# Mutating a nanobody against an Algoriphagus START domain

The target was a START domain-containing protein from Algoriphagus: MTFFSWILVTQQKDCELRKSADGIEVYTCKMEDSKINSIQSTFTVSSSFTTLSEALFDLNNFHKWQYKIIKTEMLKRISKDEFIYRAELETPWPVSNRDLILHVKMSQTATPQEYHFSAIGKPDFIPPREGFVRVPVSEAHWYIKVLDKNNIHIRHSILIDPGGSIPSWLMNLSLAEGPYETFKNLRNYLGSER

The starting binder was a 118-residue nanobody: QVQLVQSGGGLVQAGGSLRLSCAASVRIFSFVRVGWYRQAPGKQRELVADIIRFFRDIYADSGKGRFTISRDNAKNTVYLQMNRLKPEDTAVYYCHALSVGVDNTHAWGQGTQVTVSS

This is the structural model for those sequences.
């Protein structure tokens, strides 16, 4: 019997609605055999796919819509639809700021006009940076369904362990207010046209 | 190379039940997405149900409340339980998996016929 024969990757269950405003819904969902809940969101944006895709790869402007992003840094470009980058996350003093190393990729699914954008943590890609706690686990998925030329439905999930000690009030912000603000800001950002 | 081998299916009377199985050659947790599509004659292939990593399972409206997707990671198998079957559910059912990361890999099962008679 191998070690992997005993590991169950369990189905997601029990979701709690945390925020519902402006057509943005944010849930926390318990994962069997995991101490970490996933955060799941659904919303619609008024945008073409090209504009949305450009925003998702426009590192220098992530601070304009992604909650608490201070700064980004390209680490490796693999293609126009795939790269590895570093992001700095601001936390309230005296909690140490975090950095993330993310491998992102856009791909088309088996369904026409449906796309998958993944952001998968690669915490060992570069050495730790002074002044930051490296996030050890982060995996996010965007399920993008193009409804028409100007309307996109998005389902988003993230599982994240921010590392170190995090006060419960900051975790609560991350559970609902962070995603809500990010997606509200994204909607506004896409409306300003590039 | 990922292989998906399907079993189950067949002929059933309306109101009956079937369970479809899809066995994978690799561990299922390697998939970002794994689920079921169906295609009736003369129609486009459509999603039936999907297990998405770190997300609620997705069901098409046509089978919502009647169909249940599940997985058994020890057996590397995904199931579609179909209850209260209707003639409109007659189609070829396909298992599909998507892996992302190192390589984006689409894998398809061979298909299984489900026929629901009135």
């Amino acid at each position: 019997m191998t070690f992997f024969s005993w590991i169950l990757v369990t189905q997601q269950k029990d979701c709690e609605l945390r925020k519902s405003a402006d057509g943005i819904e944010v849930y926390t969902c318990k994962m069997e055999d995991s101490k970490i809940n996933s955060i799941q969101s659904t919303f619609t944006v008024s945008s073409s796919f090209t504009t949305l895709s450009e925003a998702l790869f426009d590192l220098n402007n992530f601070h304009k819509w992604q909650y608490k992003i201070i700064k980004t840094e390209m680490l490796k470009r693999i293609s126009k639809d795939e790269f590895i980058y570093r992001a700095e996350l601001e936390t309230p003093w005296p909690v140490s700021n975090r950095d993330l190393i993310l491998h992102v990729k856009m791909s088309q699914t088996a369904t026409p006009q449906e796309y998958h954008f993944s952001a998968i943590g690669k915490p060992d890609f570069i050495p730790p940076r002074e002044g930051f706690v490296r996030v050890p686990v982060s995996e996010a998925h965007w399920y993008i369904k193009v409804l028409d030329k100007n309307n996109i439905h998005i389902r988003h999930s993230i599982l994240i362990d921010p590392g170190g000690s995090i006060p419960s009030w900051l975790m609560n912000l991350s559970l609902a207010e962070g995603p809500y603000e990010t997606f509200k800001n994204l909607r506004n950002y896409l409306g300003s046209e590039r | 190379q990922v292989q998906l081998v399907q079993s189950g299916g067949g002929l059933v009377q309306a109101g009956g039940s079937l369970r479809l199985s899809c066995a994978a050659s690799v561990r299922i947790f390697s998939f970002v997405r794994v689920g079921w599509y169906r295609q009736a004659p003369g129609k486009q292939r459509e999603l039936v149900a999907d297990i998405i990593r770190f997300f609620r399972d997705i069901y098409a409206d046509s089978g919502k409340g009647r169909f249940t997707i599940s997985r058994d990671n020890a057996k590397n198998t995904v199931y579609l339980q179909m209850n209260r079957l209707k003639p409109e559910d007659t189609a070829v059912y396909y298992c599909h998996a998507l892996s992302v990361g190192v390589d984006n890999t689409h894998a398809w099962g061979q298909g299984t016929q489900v026929t629901v008679s009135s």

The site lay mainly on the target's strands and a loop running from T109 to T111. The binder's CDR2 sat against target Q40, Y143 and R155 to S157, CDR1 reached E114 and H116, and CDR3 and the framework met the stretch from K105 to T111. Residues are numbered sequentially along each chain, not by an antibody scheme.

All structures were modelled, and every effect on binding came from computation rather than experiment. Each mutation was made in the binder, on the running best.

## Trial 1: F to V at position 55

F55, in CDR2, lay against target Q40, R155, H156 and S157, and its backbone hydrogen-bonded to Q12. With valine there, the binder was predicted to hold the target far less firmly. No reliable pose emerged, possibly because so short a side chain could not cover the ring's footprint.

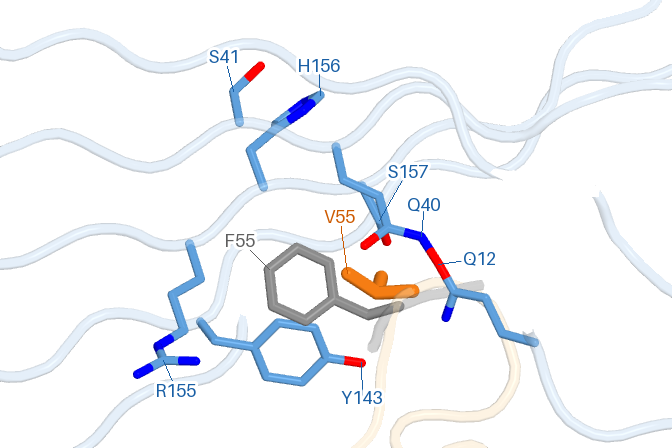
F to V at position 55, overlaid on the earlier pose near target Q40, R155 and S157, with the old side chain gray, the new one orange and target residues blue. The close-ups each come from a single predicted structure, whose polar contacts are dashed; only those that persist from model to model count as bonds in the text.

## Trial 2: D to F at position 57

D57, also in CDR2, made no consistent contact with the target. Given phenylalanine, the binder was expected to bind much worse, and the model could not place it with confidence. The contacts did not explain this, though the aspartate may have supported the loop's shape.

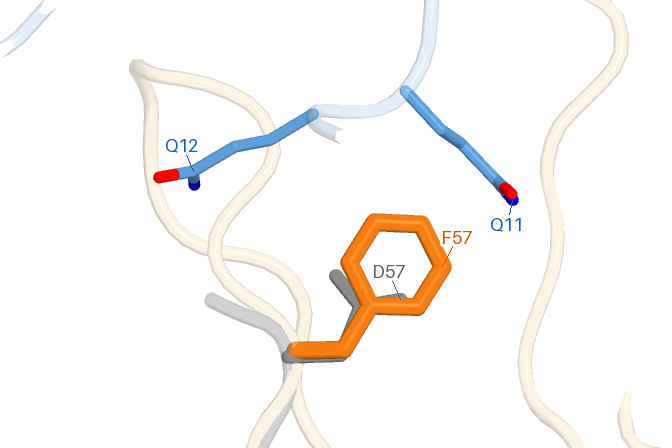
D to F at position 57, overlaid on the earlier pose near target Q11 and Q12.

## Trial 3: F to I at position 55

This mutation replaced the ring lying on target Q40 and R155 to S157 with a branched side chain one carbon larger than valine. The isoleucine variant showed far poorer predicted binding and no dependable pose. Hydrophobicity alone apparently could not substitute for a broad, flat ring.

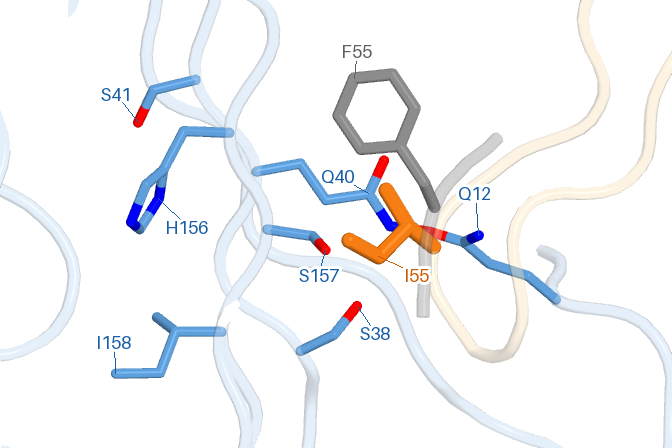
F to I at position 55, overlaid on the earlier pose near target Q40, H156 and S157.

## Trial 4: I to Q at position 52

I52, in CDR2, rested on target Y143. Once it became glutamine, the complex was predicted to form much more readily, and this variant became the running best.

Q52 hydrogen-bonded to target R155, which isoleucine's side chain could not do, so a polar group probably suited this spot. The pose also shifted and may have contributed. Binder F29 reached target E32 and D33, and the backbone of binder V32 bonded to Y143, while binder F54 and R56 lost some contacts.

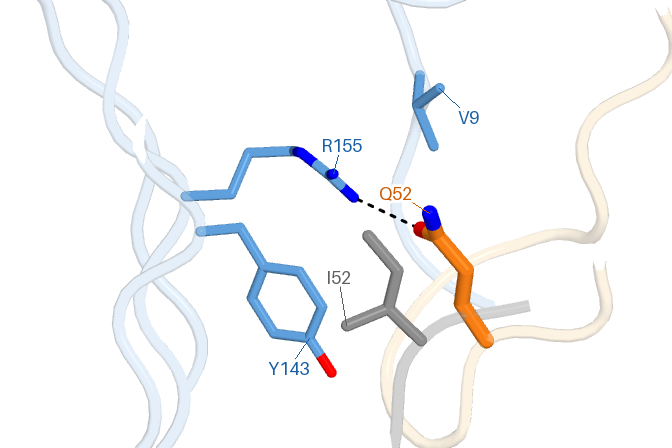
I to Q at position 52, with target V9, Y143 and R155.

## Trial 5: F to Y at position 54

F54, in CDR2, nestled among target M31, H141, Y143, S157 and L159, with a backbone hydrogen bond to Q40. Relative to the running best, tyrosine made the nanobody a far poorer predicted binder, with no trustworthy pose. The added hydroxyl may have found neither room nor a partner in this partly nonpolar space.

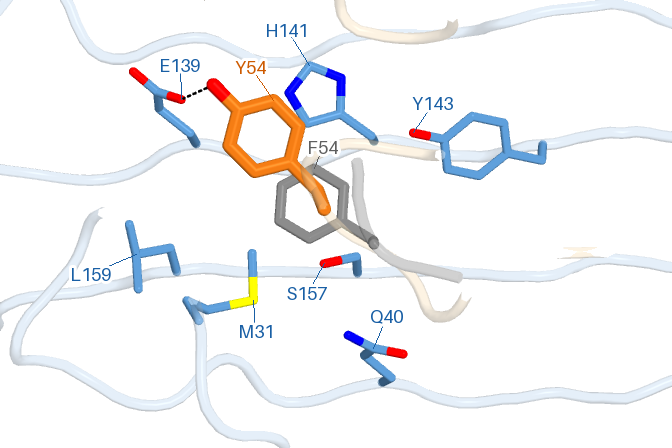
F to Y at position 54, with target M31, H141, Y143, S157 and L159.

## Trial 6: F to L at position 54

The same ring, set among target M31, H141, Y143, S157 and L159, was exchanged for a smaller aliphatic group. Predicted binding improved, and L54 was carried forward alongside Q52.

Leucine touched target E139, H141, I158 and L159, and its backbone bonded to S157 as well as Q40. Taken with the tyrosine result, this suggested a tight space favoring a compact nonpolar residue. As the pose moved, binder R45 bonded to the backbone of target A110 and binder R53 met H141. The F29 and V32 contacts gained in trial 4 disappeared, and binder R33 came near the similarly charged target R155.

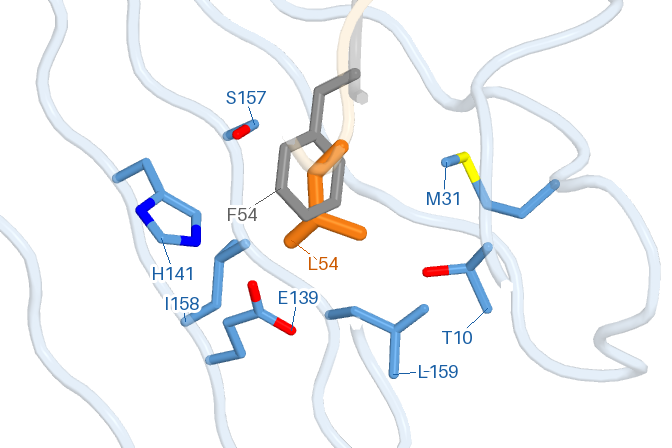
F to L at position 54, with target M31, E139, H141, S157, I158 and L159.

## Trial 7: T to I at position 105

Binder T105, in CDR3, hydrogen-bonded to target K105. With isoleucine, the modelled binder held the target less firmly. I105 found no lasting contact, and the likely cost was the hydroxyl that had accepted the lysine's hydrogen bond.

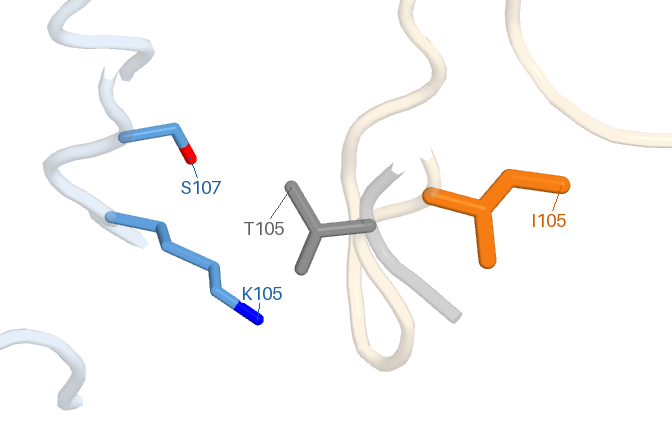
T to I at position 105, with target K105 and S107.

## Trial 8: V to E at position 100

V100, in CDR3, leaned against target K105. With glutamate substituted, the binder was predicted to bind far worse.

Although an acid might pair with that lysine, E100 ended up near target E139 in a shifted pose. Binder T105 lost its bond to K105, and binder L98 left target H116. Charge repulsion and the loss of nonpolar packing probably both mattered.

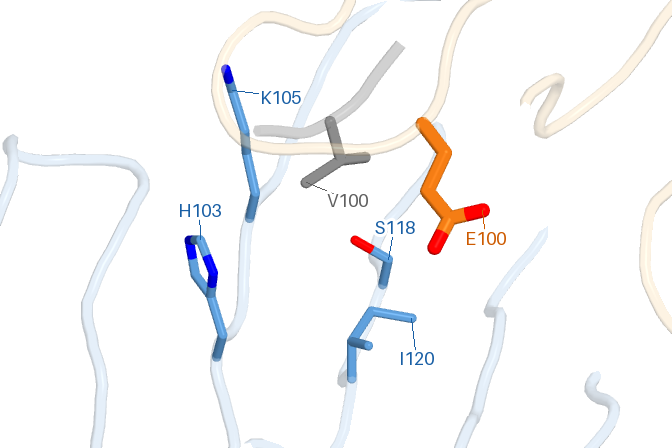
V to E at position 100, with target H103, K105, S118 and I120.

## Trial 9: T to Q at position 105

Here the threonine bonded to target K105 gave way to a longer polar residue. The glutamine variant showed much poorer computed binding.

Q105 held no stable contact, and the pose changed, separating binder L98 from target H116. Since neither isoleucine nor glutamine kept the bond, the position seemed to need a polar group at threonine's short reach.

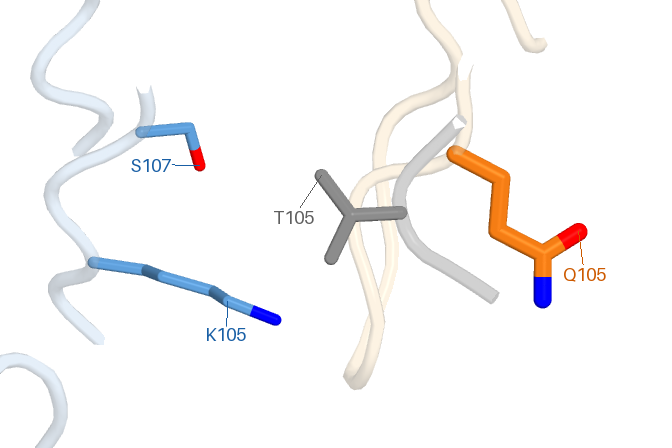
T to Q at position 105, with target K105 and S107.

## Trial 10: L to T at position 98

L98, in CDR3, packed against target H116. With threonine in its place, the complex was expected to form far less readily.

T98 no longer engaged the target, and the binder moved, losing the bond from its R45 to target A110 and the contacts of its R53 with H141 and Y143. Threonine was probably too short and polar to cover the histidine.

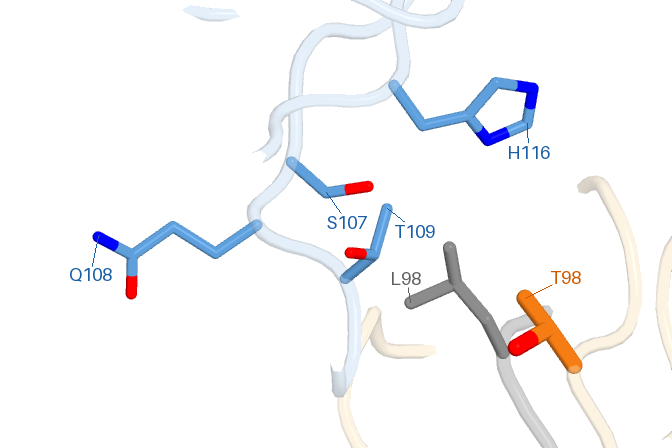
L to T at position 98, with target S107, T109 and H116.

## Trial 11: R to M at position 53

R53, in CDR2, formed a salt bridge with target E139, touched I7 and H141, and made a backbone hydrogen bond to Y143. Compared with the running best, methionine yielded a much poorer predicted binder whose pose was uncertain. Methionine kept much of the length but none of the charge, which pointed to the salt bridge as the important loss.

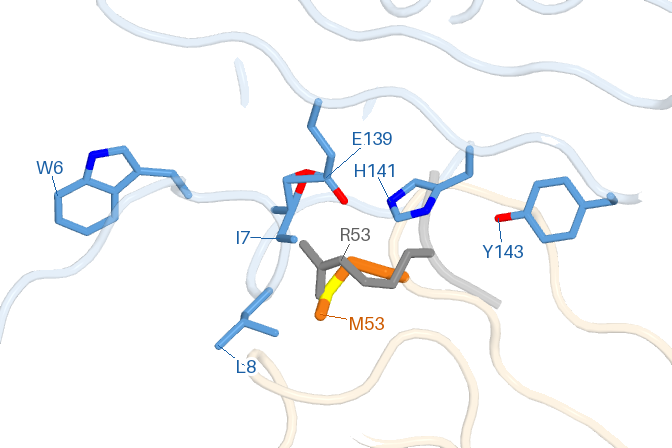
R to M at position 53, overlaid on the earlier pose near target I7, E139, H141 and Y143.

## Trial 12: H to N at position 106

H106, in CDR3, hydrogen-bonded to the backbone of target Q108 and rested on T109. After the change to asparagine, predicted binding deteriorated sharply.

N106 bonded to the backbone of both Q108 and A110 but no longer packed against T109. In the altered pose, binder L54 left target H141 and binder T105 lost K105. The extra hydrogen bond apparently did not make up for the ring.

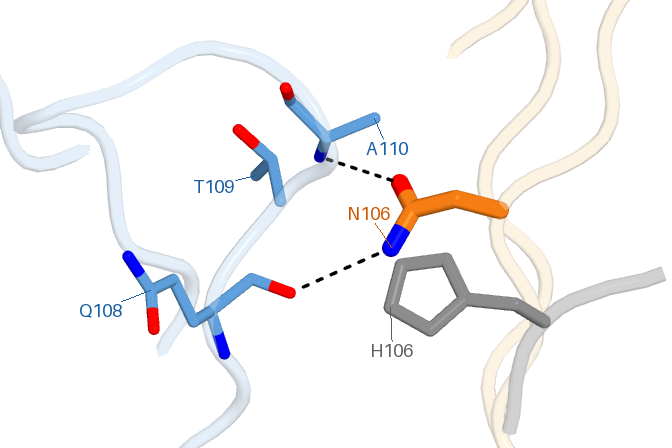
H to N at position 106, with target Q108, T109 and A110.

## Trial 13: I to R at position 28

I28, in CDR1, only grazed target L8. With arginine, the binder was computed to hold the target far less firmly.

R28 had no regular partner, yet the pose shifted and binder Y37 and R45 lost their hydrogen bonds to target T111 and A110. The local contacts gave no explanation for so large an effect.

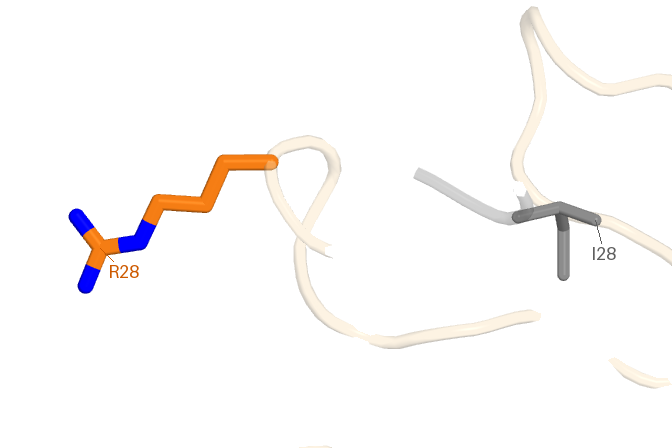
I to R at position 28, with the old binder overlaid on the new pose and no target residue near enough to draw.

## Trial 14: F to D at position 55

In the running best, F55 lay against target Q40 and R155. With aspartate, the binder was expected to bind much worse, and no convincing pose was found. Any attraction to R155 seemed unable to replace the aromatic surface, consistent with the valine and isoleucine results.

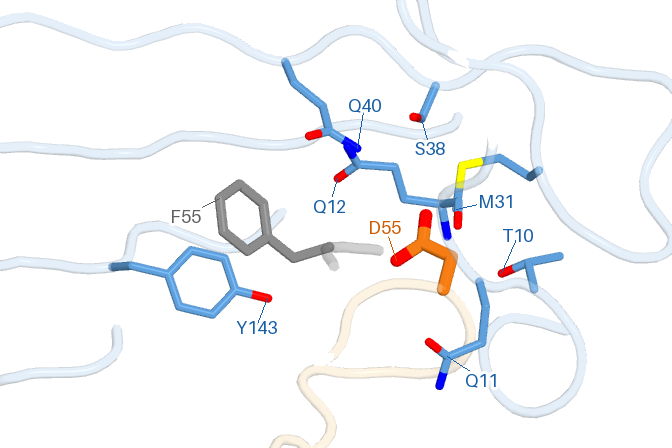
F to D at position 55, overlaid on the earlier pose near target Q12, S38 and Q40.

## Trial 15: F to W at position 55

The phenyl ring on target Q40 and R155 was next exchanged for an indole. The tryptophan variant showed better predicted binding and became the running best.

W55 kept both contacts and added target T42 and S157. Flat rings pack well against arginine and glutamine side chains, and a preference for broad aromatic surface would account for every variant tried here.

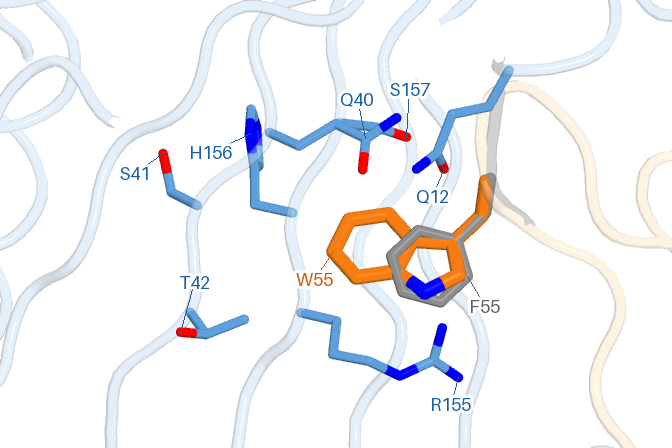
F to W at position 55, with target Q40, T42, R155 and S157.

## Trial 16: F to P at position 31

F31, in CDR1, had no persistent contact with the target. With proline, the complex was predicted to form about as readily, and the mutation was not kept. P31 touched target I7, but this peripheral contact apparently added little.

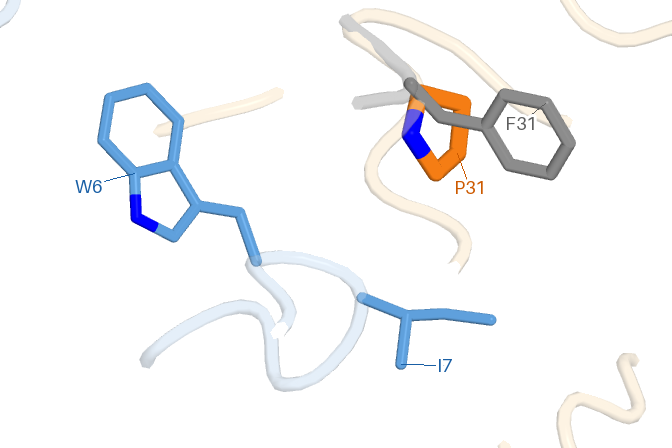
F to P at position 31, with target W6 and I7.

## The final design

The best design overall combined I to Q at position 52, F to L at position 54 and F to W at position 55, all in CDR2. Its interface was modelled with confidence, and its predicted binding was far better than the start's.

Its sequence was: QVQLVQSGGGLVQAGGSLRLSCAASVRIFSFVRVGWYRQAPGKQRELVADIQRLWRDIYADSGKGRFTISRDNAKNTVYLQMNRLKPEDTAVYYCHALSVGVDNTHAWGQGTQVTVSS

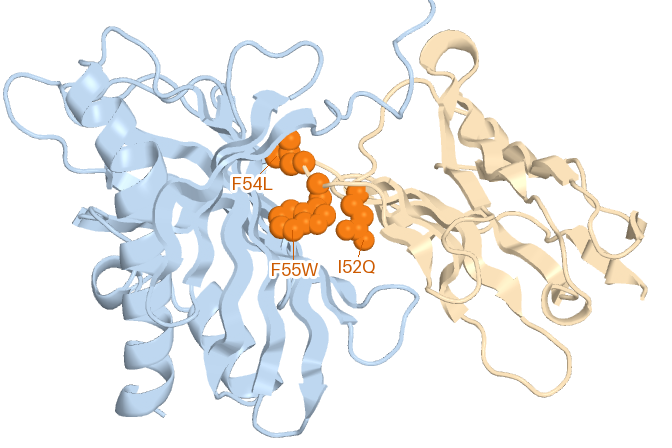
The final complex, with the target pale blue, the binder pale orange and the side chains that differ from the start as orange spheres.

## What this target wants from a binder

In CDR2, the predictions favored four side chains: glutamine at 52 to hydrogen-bond with target R155, a positive arginine at 53 for E139, a compact leucine at 54 against H141 and L159, and a large aromatic at 55 across Q40, T42, R155 and S157.

In CDR3, they favored keeping nonpolar L98 and V100 on target H116 and K105, the short hydroxyl of T105 for K105, and the ring of H106 beside Q108 and T109. Binder R33 also paired with target E114, and framework Y37, R45 and W108 met A110 and T111, but these positions were not tested.

The predictions argued against smaller, nonaromatic residues at 55, tyrosine at 54, loss of the charge at 53 and an acid at 100. They also disfavored phenylalanine at 57 and arginine at 28, so a position with little target contact was not necessarily free to change.